The target is a protein-(glutamine-N5) methyltransferase from an unclassified Bifidobacterium, or possibly one domain of it: MSEIVTMKLGSRKTVRHEELPDGGYREFVGWQGGMSPKEVWQAGNSWWKLEPDRAVRCDLAVTLNPGNVVVCVAKIRGLIKREDMRMGFIGEPVESKYDA

The starting binder is a nanobody of 117 residues: QVQLVESGGGLVQAGDSLRLSCAASGRISSLVALGWFRQAPGKERERVASIFLNIPLTDYADSVKGRFTISRDNAKRTLYLQMNTLKPEDTAVYYCAAFDANNAFYWGQGTQVTVSS

Here is the predicted structure of the unmutated complex.
């Protein structure tokens, strides 16, 4: 079943070399105006507390800013579960006209 | 909170066209996307097409690209699926779905589409 998952960003917050599902690192999470879809995806693609059965069925991720505006849509290619049972997605943003 | 009612299903021949409709009511202000899913006998439910409400983005399953078109009429609060060049493998129960900002799906009752060869 090809489901959709939302990821709602809070305000911008610095994190220190937080590991991404693809083995890279990010220095911040959360929303700030002017972010590109790629930056939005990296800030929101991982370490969520999600229902595992649903997470494995999702192939489309929708990222929302604090105002519930869609700021990124991405196709999901993979799912990683961290030791603390949080989920991270590997995927690619879809081109569109987003409100930034 | 959101209620969805499908219509327009039926029995058609291969090559025919059919248009499904979905009337939406209730609290639609928190919706992010609308879509059509289908479930054929013995198969899992799959997303056929989706349309986003506040960005210009539609998405289609590969098996229906070029044949099916999702659209909506905001004034009538109605979602459509235009299905052209129907094939027997399109036979399924088709469900209208709405997806909200809180990660919840709302489903209609389903409408049967049967395509005979």
């Amino acid at each position: 079943m090809s489901e959709i998952v939302t990821m709602k960003l809070g305000s911008r917050k610095t994190v220190r070399h937080e590991e991404l599902p693809d083995g890279g690192y990010r220095e911040f999470v959360g929303w700030q105006g002017g972010m590109s879809p790629k930056e939005v995806w990296q800030a929101g693609n991982s370490w969520w507390k999600l229902e595992p059965d649903r997470a494995v069925r999702c192939d489309l991720a929708v990222t929302l800013n604090p105002g519930n505006v869609v700021v990124c849509v991405a196709k999901i290619r993979g799912l990683i579960k961290r030791e603390d049972m949080r989920m991270g997605f590997i995927g690619e943003p879809v081109e569109s006209k987003y409100d930034a | 909170q959101v209620q969805l009612v499908e219509s327009g299903g039926g029995l058609v021949q291969a090559g025919d066209s059919l248009r499904l409709s979905c009337a939406a009511s209730g609290r639609i202000s928190s919706l992010v996307a609308l879509g059509w899913f289908r479930q054929a006998p013995g198969k899992e439910r799959e997303r056929v097409a989706s349309i986003f409400l506040n960005i210009p983005l539609t998405d289609y399953a590969d098996s229906v690209k070029g044949r099916f078109t999702i659209s909506r009429d905001n004034a009538k609060r109605t979602l459509y699926l235009q299905m052209n060049t129907l094939k027997p493998e399109d036979t399924a129960v088709y469900y209208c779905a709405a997806f909200d900002a809180n990660n919840a799906f709302y489903w209609g009752q389903g409408t049967q589409v049967t395509v005979s060869s």

Both chains are numbered sequentially, without an antibody numbering scheme. The site includes the target's N-terminal strand (E3 to T6), the helical residues R54 and A55, and a nonpolar patch formed by L60, V62, L64, V70 and V73. The binder's CDR3 lies along the strand, its CDR2 covers much of the patch and reaches V94 to Y98, and its framework residue R47 forms a salt bridge with target D59. All structures and effects described here are computed, and none has been confirmed by experiment. Each variant is compared with the working design, the best obtained up to that point.

With F105W in CDR3, the binder is expected to bind about as tightly as before. The phenylalanine touches target I4 and R54, whereas the tryptophan touches only I4, and binder N103 settles against R54. The larger ring brings no evident benefit, and F105 stays.

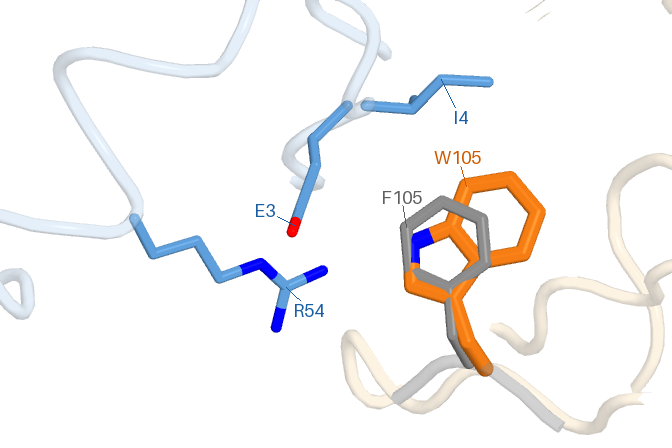
F105W beside target E3, I4 and R54, with the old side chain in gray, the new one in orange and target residues in blue. Dashes in these pictures mark polar contacts in a single prediction; some don't hold up in repeat predictions, and the text doesn't count them.

The CDR2 mutation I55V leaves predicted affinity essentially unchanged. Valine reaches the same target residues, V70 and Y98, so the extra carbon of isoleucine appears to matter little. The working design keeps I55.

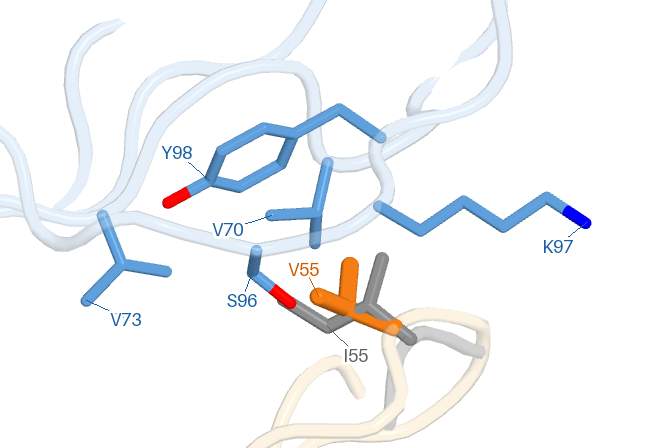
I55V with target V70, V73 and S96 to Y98.

In terms of predicted binding, N103W together with F105Y is an improvement. Binder N103 lies against target V5 and T6 and hydrogen bonds to T6 and R54. Tryptophan holds both residues through its backbone, adds a hydrogen bond to the backbone of I4, and spreads across V5, L50, R54, A55 and C58. Y105 trades the phenylalanine's packing for its own hydrogen bond to the I4 backbone, while binder P56 loses a backbone bond to target S96. Burial of the indole between strand and helix is a plausible source of the gain, although this variant cannot separate the two mutations. Both enter the working design.

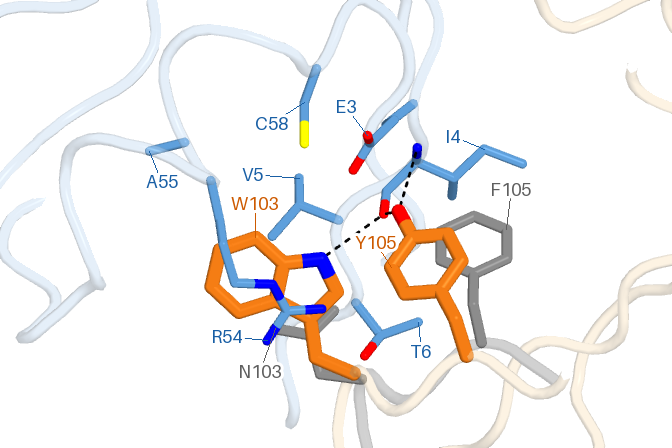
N103W and F105Y with target E3 to T6, R54, A55 and C58.

With F52Y in CDR2, the binder is expected to bind less tightly. Either ring rests on target V62 and V73, and the variant even gains contacts nearby, including a hydrogen bond from binder N54 to the backbone of target V70. The contacts therefore do not explain the loss, though a hydroxyl may be costly to bury among these nonpolar side chains. F52 is retained.

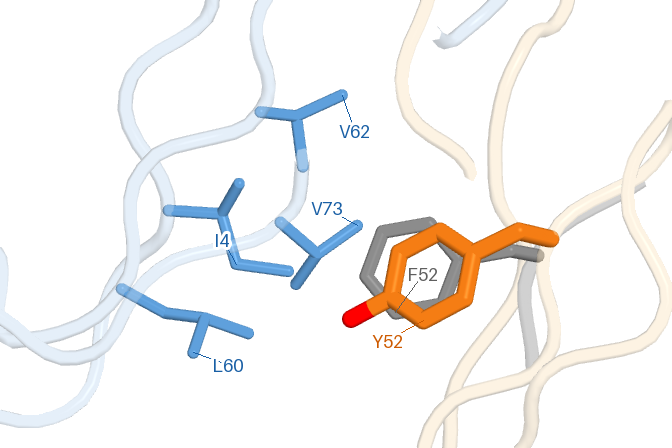
F52Y with target I4, L60, V62 and V73.

L57M, also in CDR2, has little effect on predicted affinity. Methionine covers target V73 and V94 just as leucine does, suggesting that a flexible hydrophobic chain serves as well as a branched one. L57 remains.

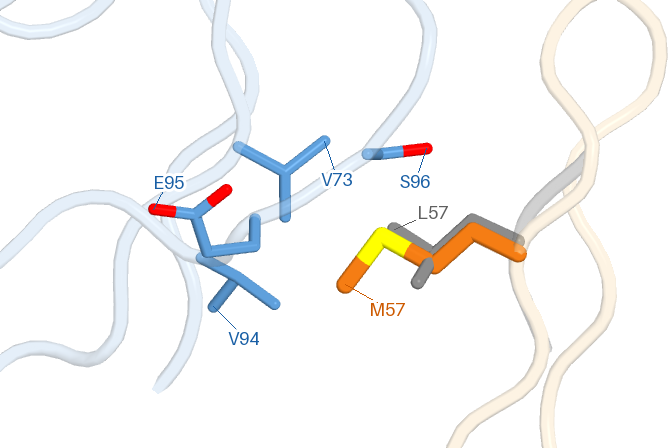
L57M with target V73 and V94 to S96.

For modelled binding, L57R is a large step backward. Arginine still touches target V94 but gives up V73, and new contacts between binder Y105 and target E3 do not compensate. A charged group probably suits this pair of valines poorly, and it forms no salt bridge with the acidic residues nearby. The mutation is discarded.

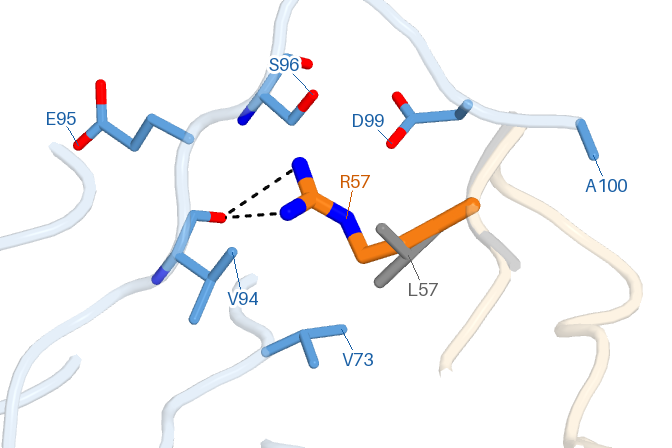
L57R with target V73, V94 to S96, D99 and A100.

With F52Y and the CDR3 mutation A101P combined, the binder is expected to bind more weakly. Y52 again sits on target V62 and V73. Where alanine only grazes target T6, K8, L64 and N68, proline makes firm contact with N68, and binder Y105 gains packing against E3 and I4. Since F52Y is unfavorable alone, it could account for the loss, and the effect of proline remains unresolved. Neither mutation is adopted.

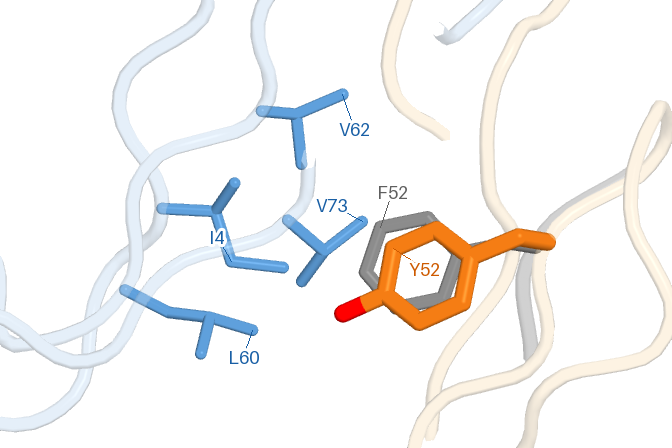
F52Y in the double mutant, with target I4, L60, V62 and V73.

Pairing A101P with the reversion W103N weakens predicted affinity. Proline meets target N68 and makes a backbone hydrogen bond to T6. Asparagine also bonds to T6 and R54, but the tryptophan's bond to I4 and its packing against L50, R54, A55 and C58 disappear. That lost surface is the likelier cause, though the mutations are not separated here. The working design is unchanged.

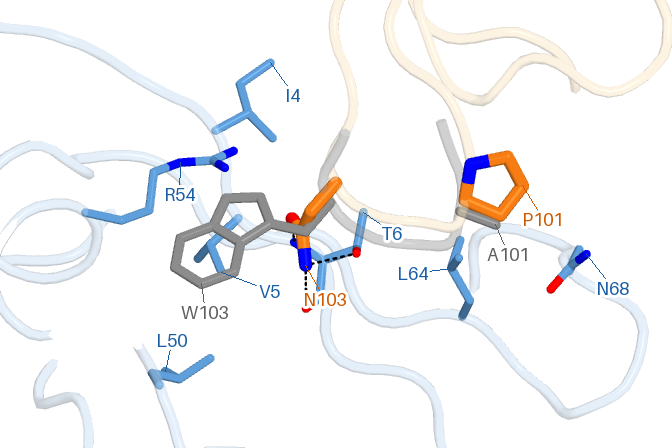
W103N and A101P with target I4 to T6, L50, R54, L64 and N68.

In terms of predicted binding, P56A with L57F is neither a gain nor a loss. Alanine gives up the proline's contact with target K97 but makes a backbone hydrogen bond to S96, and phenylalanine adds L60 to the V73 and V94 covered by leucine. Elsewhere, binder E44 and Y105 gain contacts while R47 and W103 lose some. These changes may offset one another, and the pair is not carried forward.

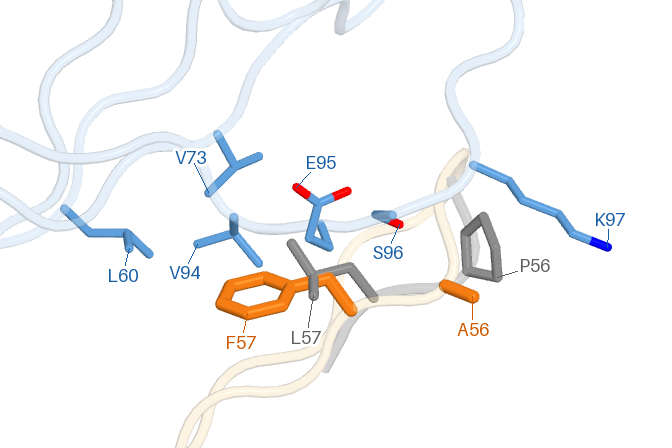
L57F and P56A with target L60, V73 and V94 to K97.

With W103R, the binder is expected to bind less tightly. Arginine touches target T6 and L50 and hydrogen bonds to T6 and R54, but loses the bond to I4 and the packing against V5, R54, A55 and C58. A slender chain presumably fills this space less well than an indole, and it brings a positive charge toward R54. W103 stays.

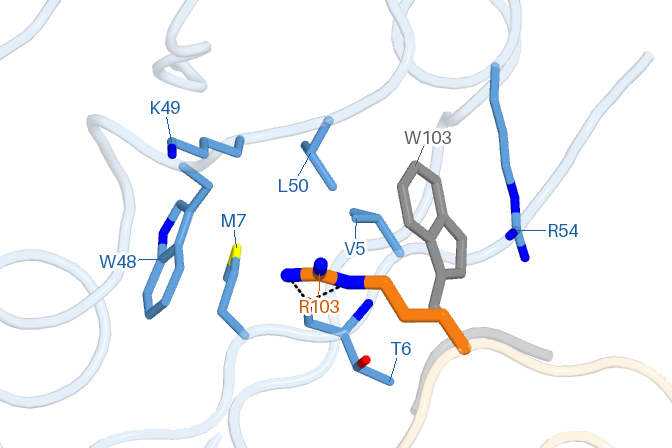
W103R with target V5 to M7, W48 to L50 and R54.

The CDR1 mutation V32D sharply weakens predicted affinity. In the working design, valine rests against target L64. The variant yields no reliable model of the complex, so the aspartate's contacts cannot be described, but stripping water from a carboxylate beside this nonpolar patch would probably be costly. V32 is kept.

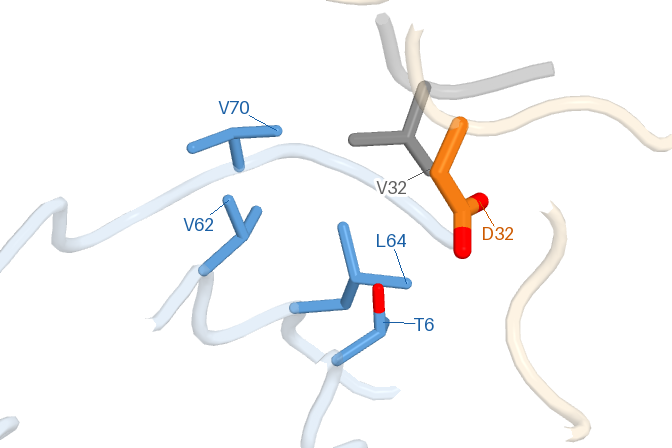
V32D with target T6, V62, L64 and V70.

For computed binding, F99L in CDR3 is a step forward. Phenylalanine touches only target I4 in the working design, whereas leucine reaches both I4 and T6. Binder F52 also comes into contact with I4, and Y105 with E3, although R47 loses a hydrogen bond to S2 and W103 its contact with A55. The smaller side chain may let its neighbors fit more closely around the strand. L99 joins the working design.

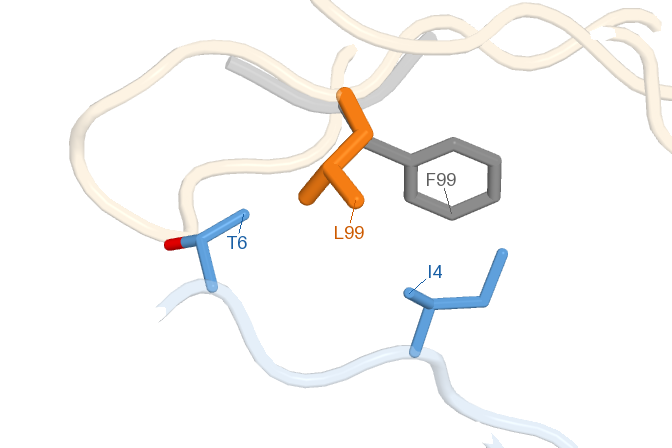
F99L with target I4 and T6.

With S50R in CDR2 and N102S in CDR3, the binder is expected to bind far less tightly. Both original residues make only glancing contact, S50 with target I4 and N102 with T6 and K8, and the variant cannot be placed on the target with confidence. Arginine may be too bulky for the space beside I4, but neither mutation is tested alone. Both are dropped.

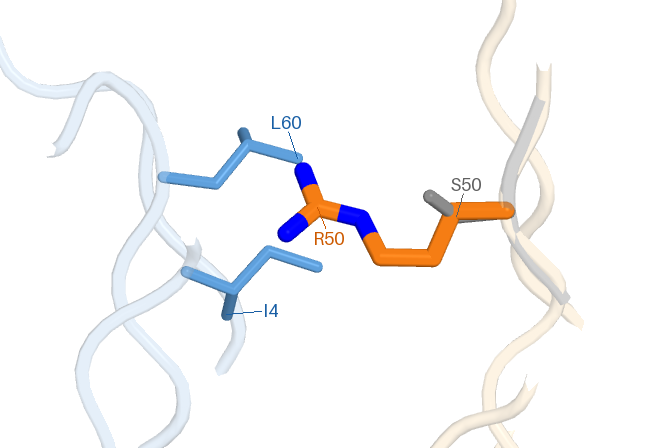
S50R near target I4 and L60, with the variant superimposed on the pose of the earlier design.

F52V leaves predicted affinity about where it is. Valine keeps target V73, loses I4 and V62, and picks up V70, while binder D59 loses contact with target L60. Taken with F52Y, this suggests that nonpolar character matters more at position 52 than an aromatic ring. The working design retains F52.

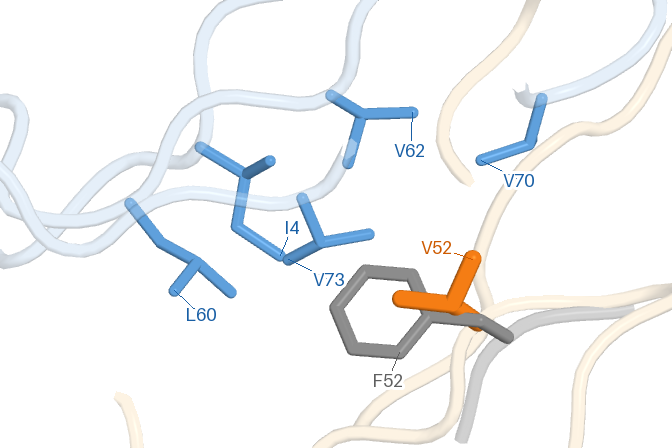
F52V with target I4, L60, V62, V70 and V73.

In terms of predicted binding, W103T is a major setback. Threonine touches target V5 and hydrogen bonds to T6, but no longer engages I4, L50, R54 or C58. Binder R47, I55 and D59 also lose contacts, with target E3, Y98 and L60 respectively. So short a side chain apparently cannot span the gap from strand to helix, and the wider interface seems to loosen. W103 is retained.

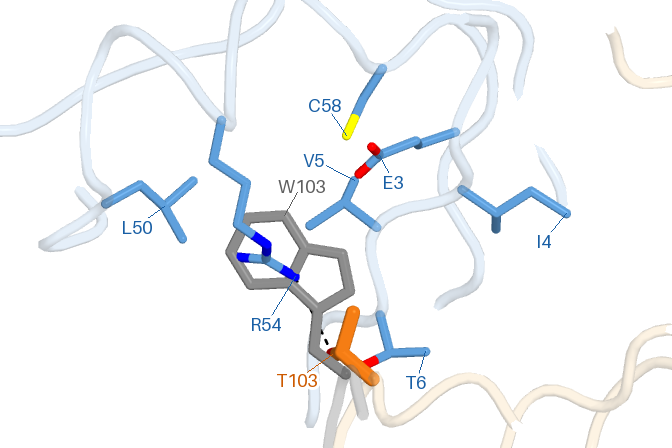
W103T with target E3 to T6, L50, R54 and C58.

With A101P alone, the binder is expected to bind more tightly. Proline preserves the alanine's present contact with target N68 and adds a backbone hydrogen bond to T6, while binder V32 gains contact with V62. Its ring may hold CDR3 in a shape that suits the strand. The earlier losses with proline may thus reflect its partners, F52Y and W103N, although those variants also lacked L99. The mutation is adopted.

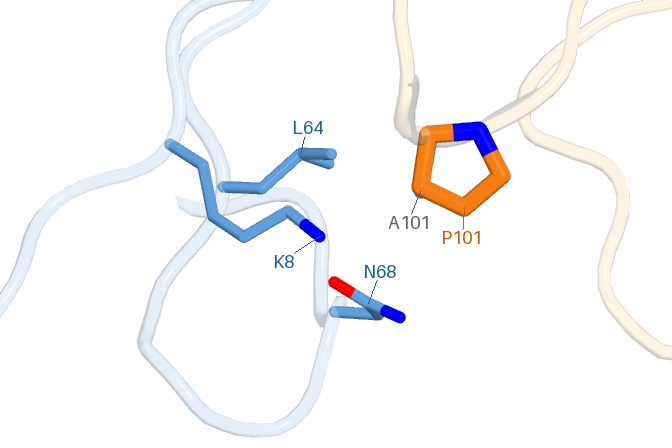
A101P with target K8, L64 and N68.

The best design overall carries F99L, A101P, N103W and F105Y, all in CDR3. Its interface is modelled with confidence, and it is predicted to bind far better than the starting nanobody: QVQLVESGGGLVQAGDSLRLSCAASGRISSLVALGWFRQAPGKERERVASIFLNIPLTDYADSVKGRFTISRDNAKRTLYLQMNTLKPEDTAVYYCAALDPNWAYYWGQGTQVTVSS

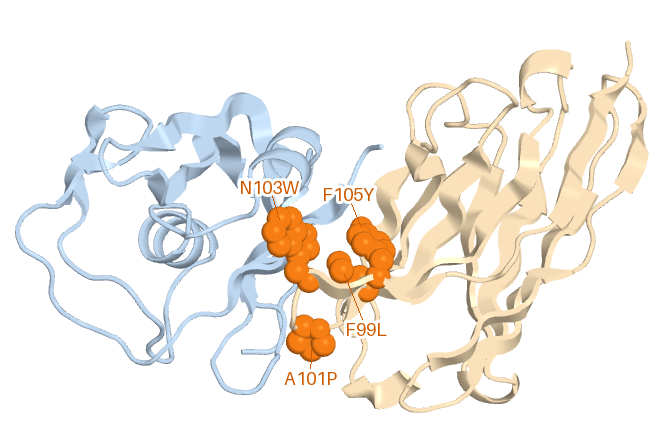
The final complex, with the target in pale blue, the binder in pale orange and side chains that differ from the start as orange spheres.

For this target, the predictions favor a CDR3 that hydrogen bonds along the N-terminal strand and fills the space between it and the helix. Binder position 103 is best served by tryptophan, which reaches target V5, L50, R54 and C58 while bonding to I4. Leucine at 99 fits against I4 and T6, and proline at 101 meets N68 and bonds to T6. Tyrosine at 105 adds a bond to the I4 backbone, though its own contribution is not isolated. Binder R47 keeps its salt bridge with target D59 in the final model but remains untested.

Over the nonpolar patch, the predictions favor hydrophobic side chains at binder positions 32, 52, 55 and 57, with some freedom of shape: valine is tolerated at 52 or 55, and methionine at 57. They disfavor aspartate at 32, arginine at 57, tyrosine at 52, arginine or threonine in place of W103, and the combination of S50R with N102S.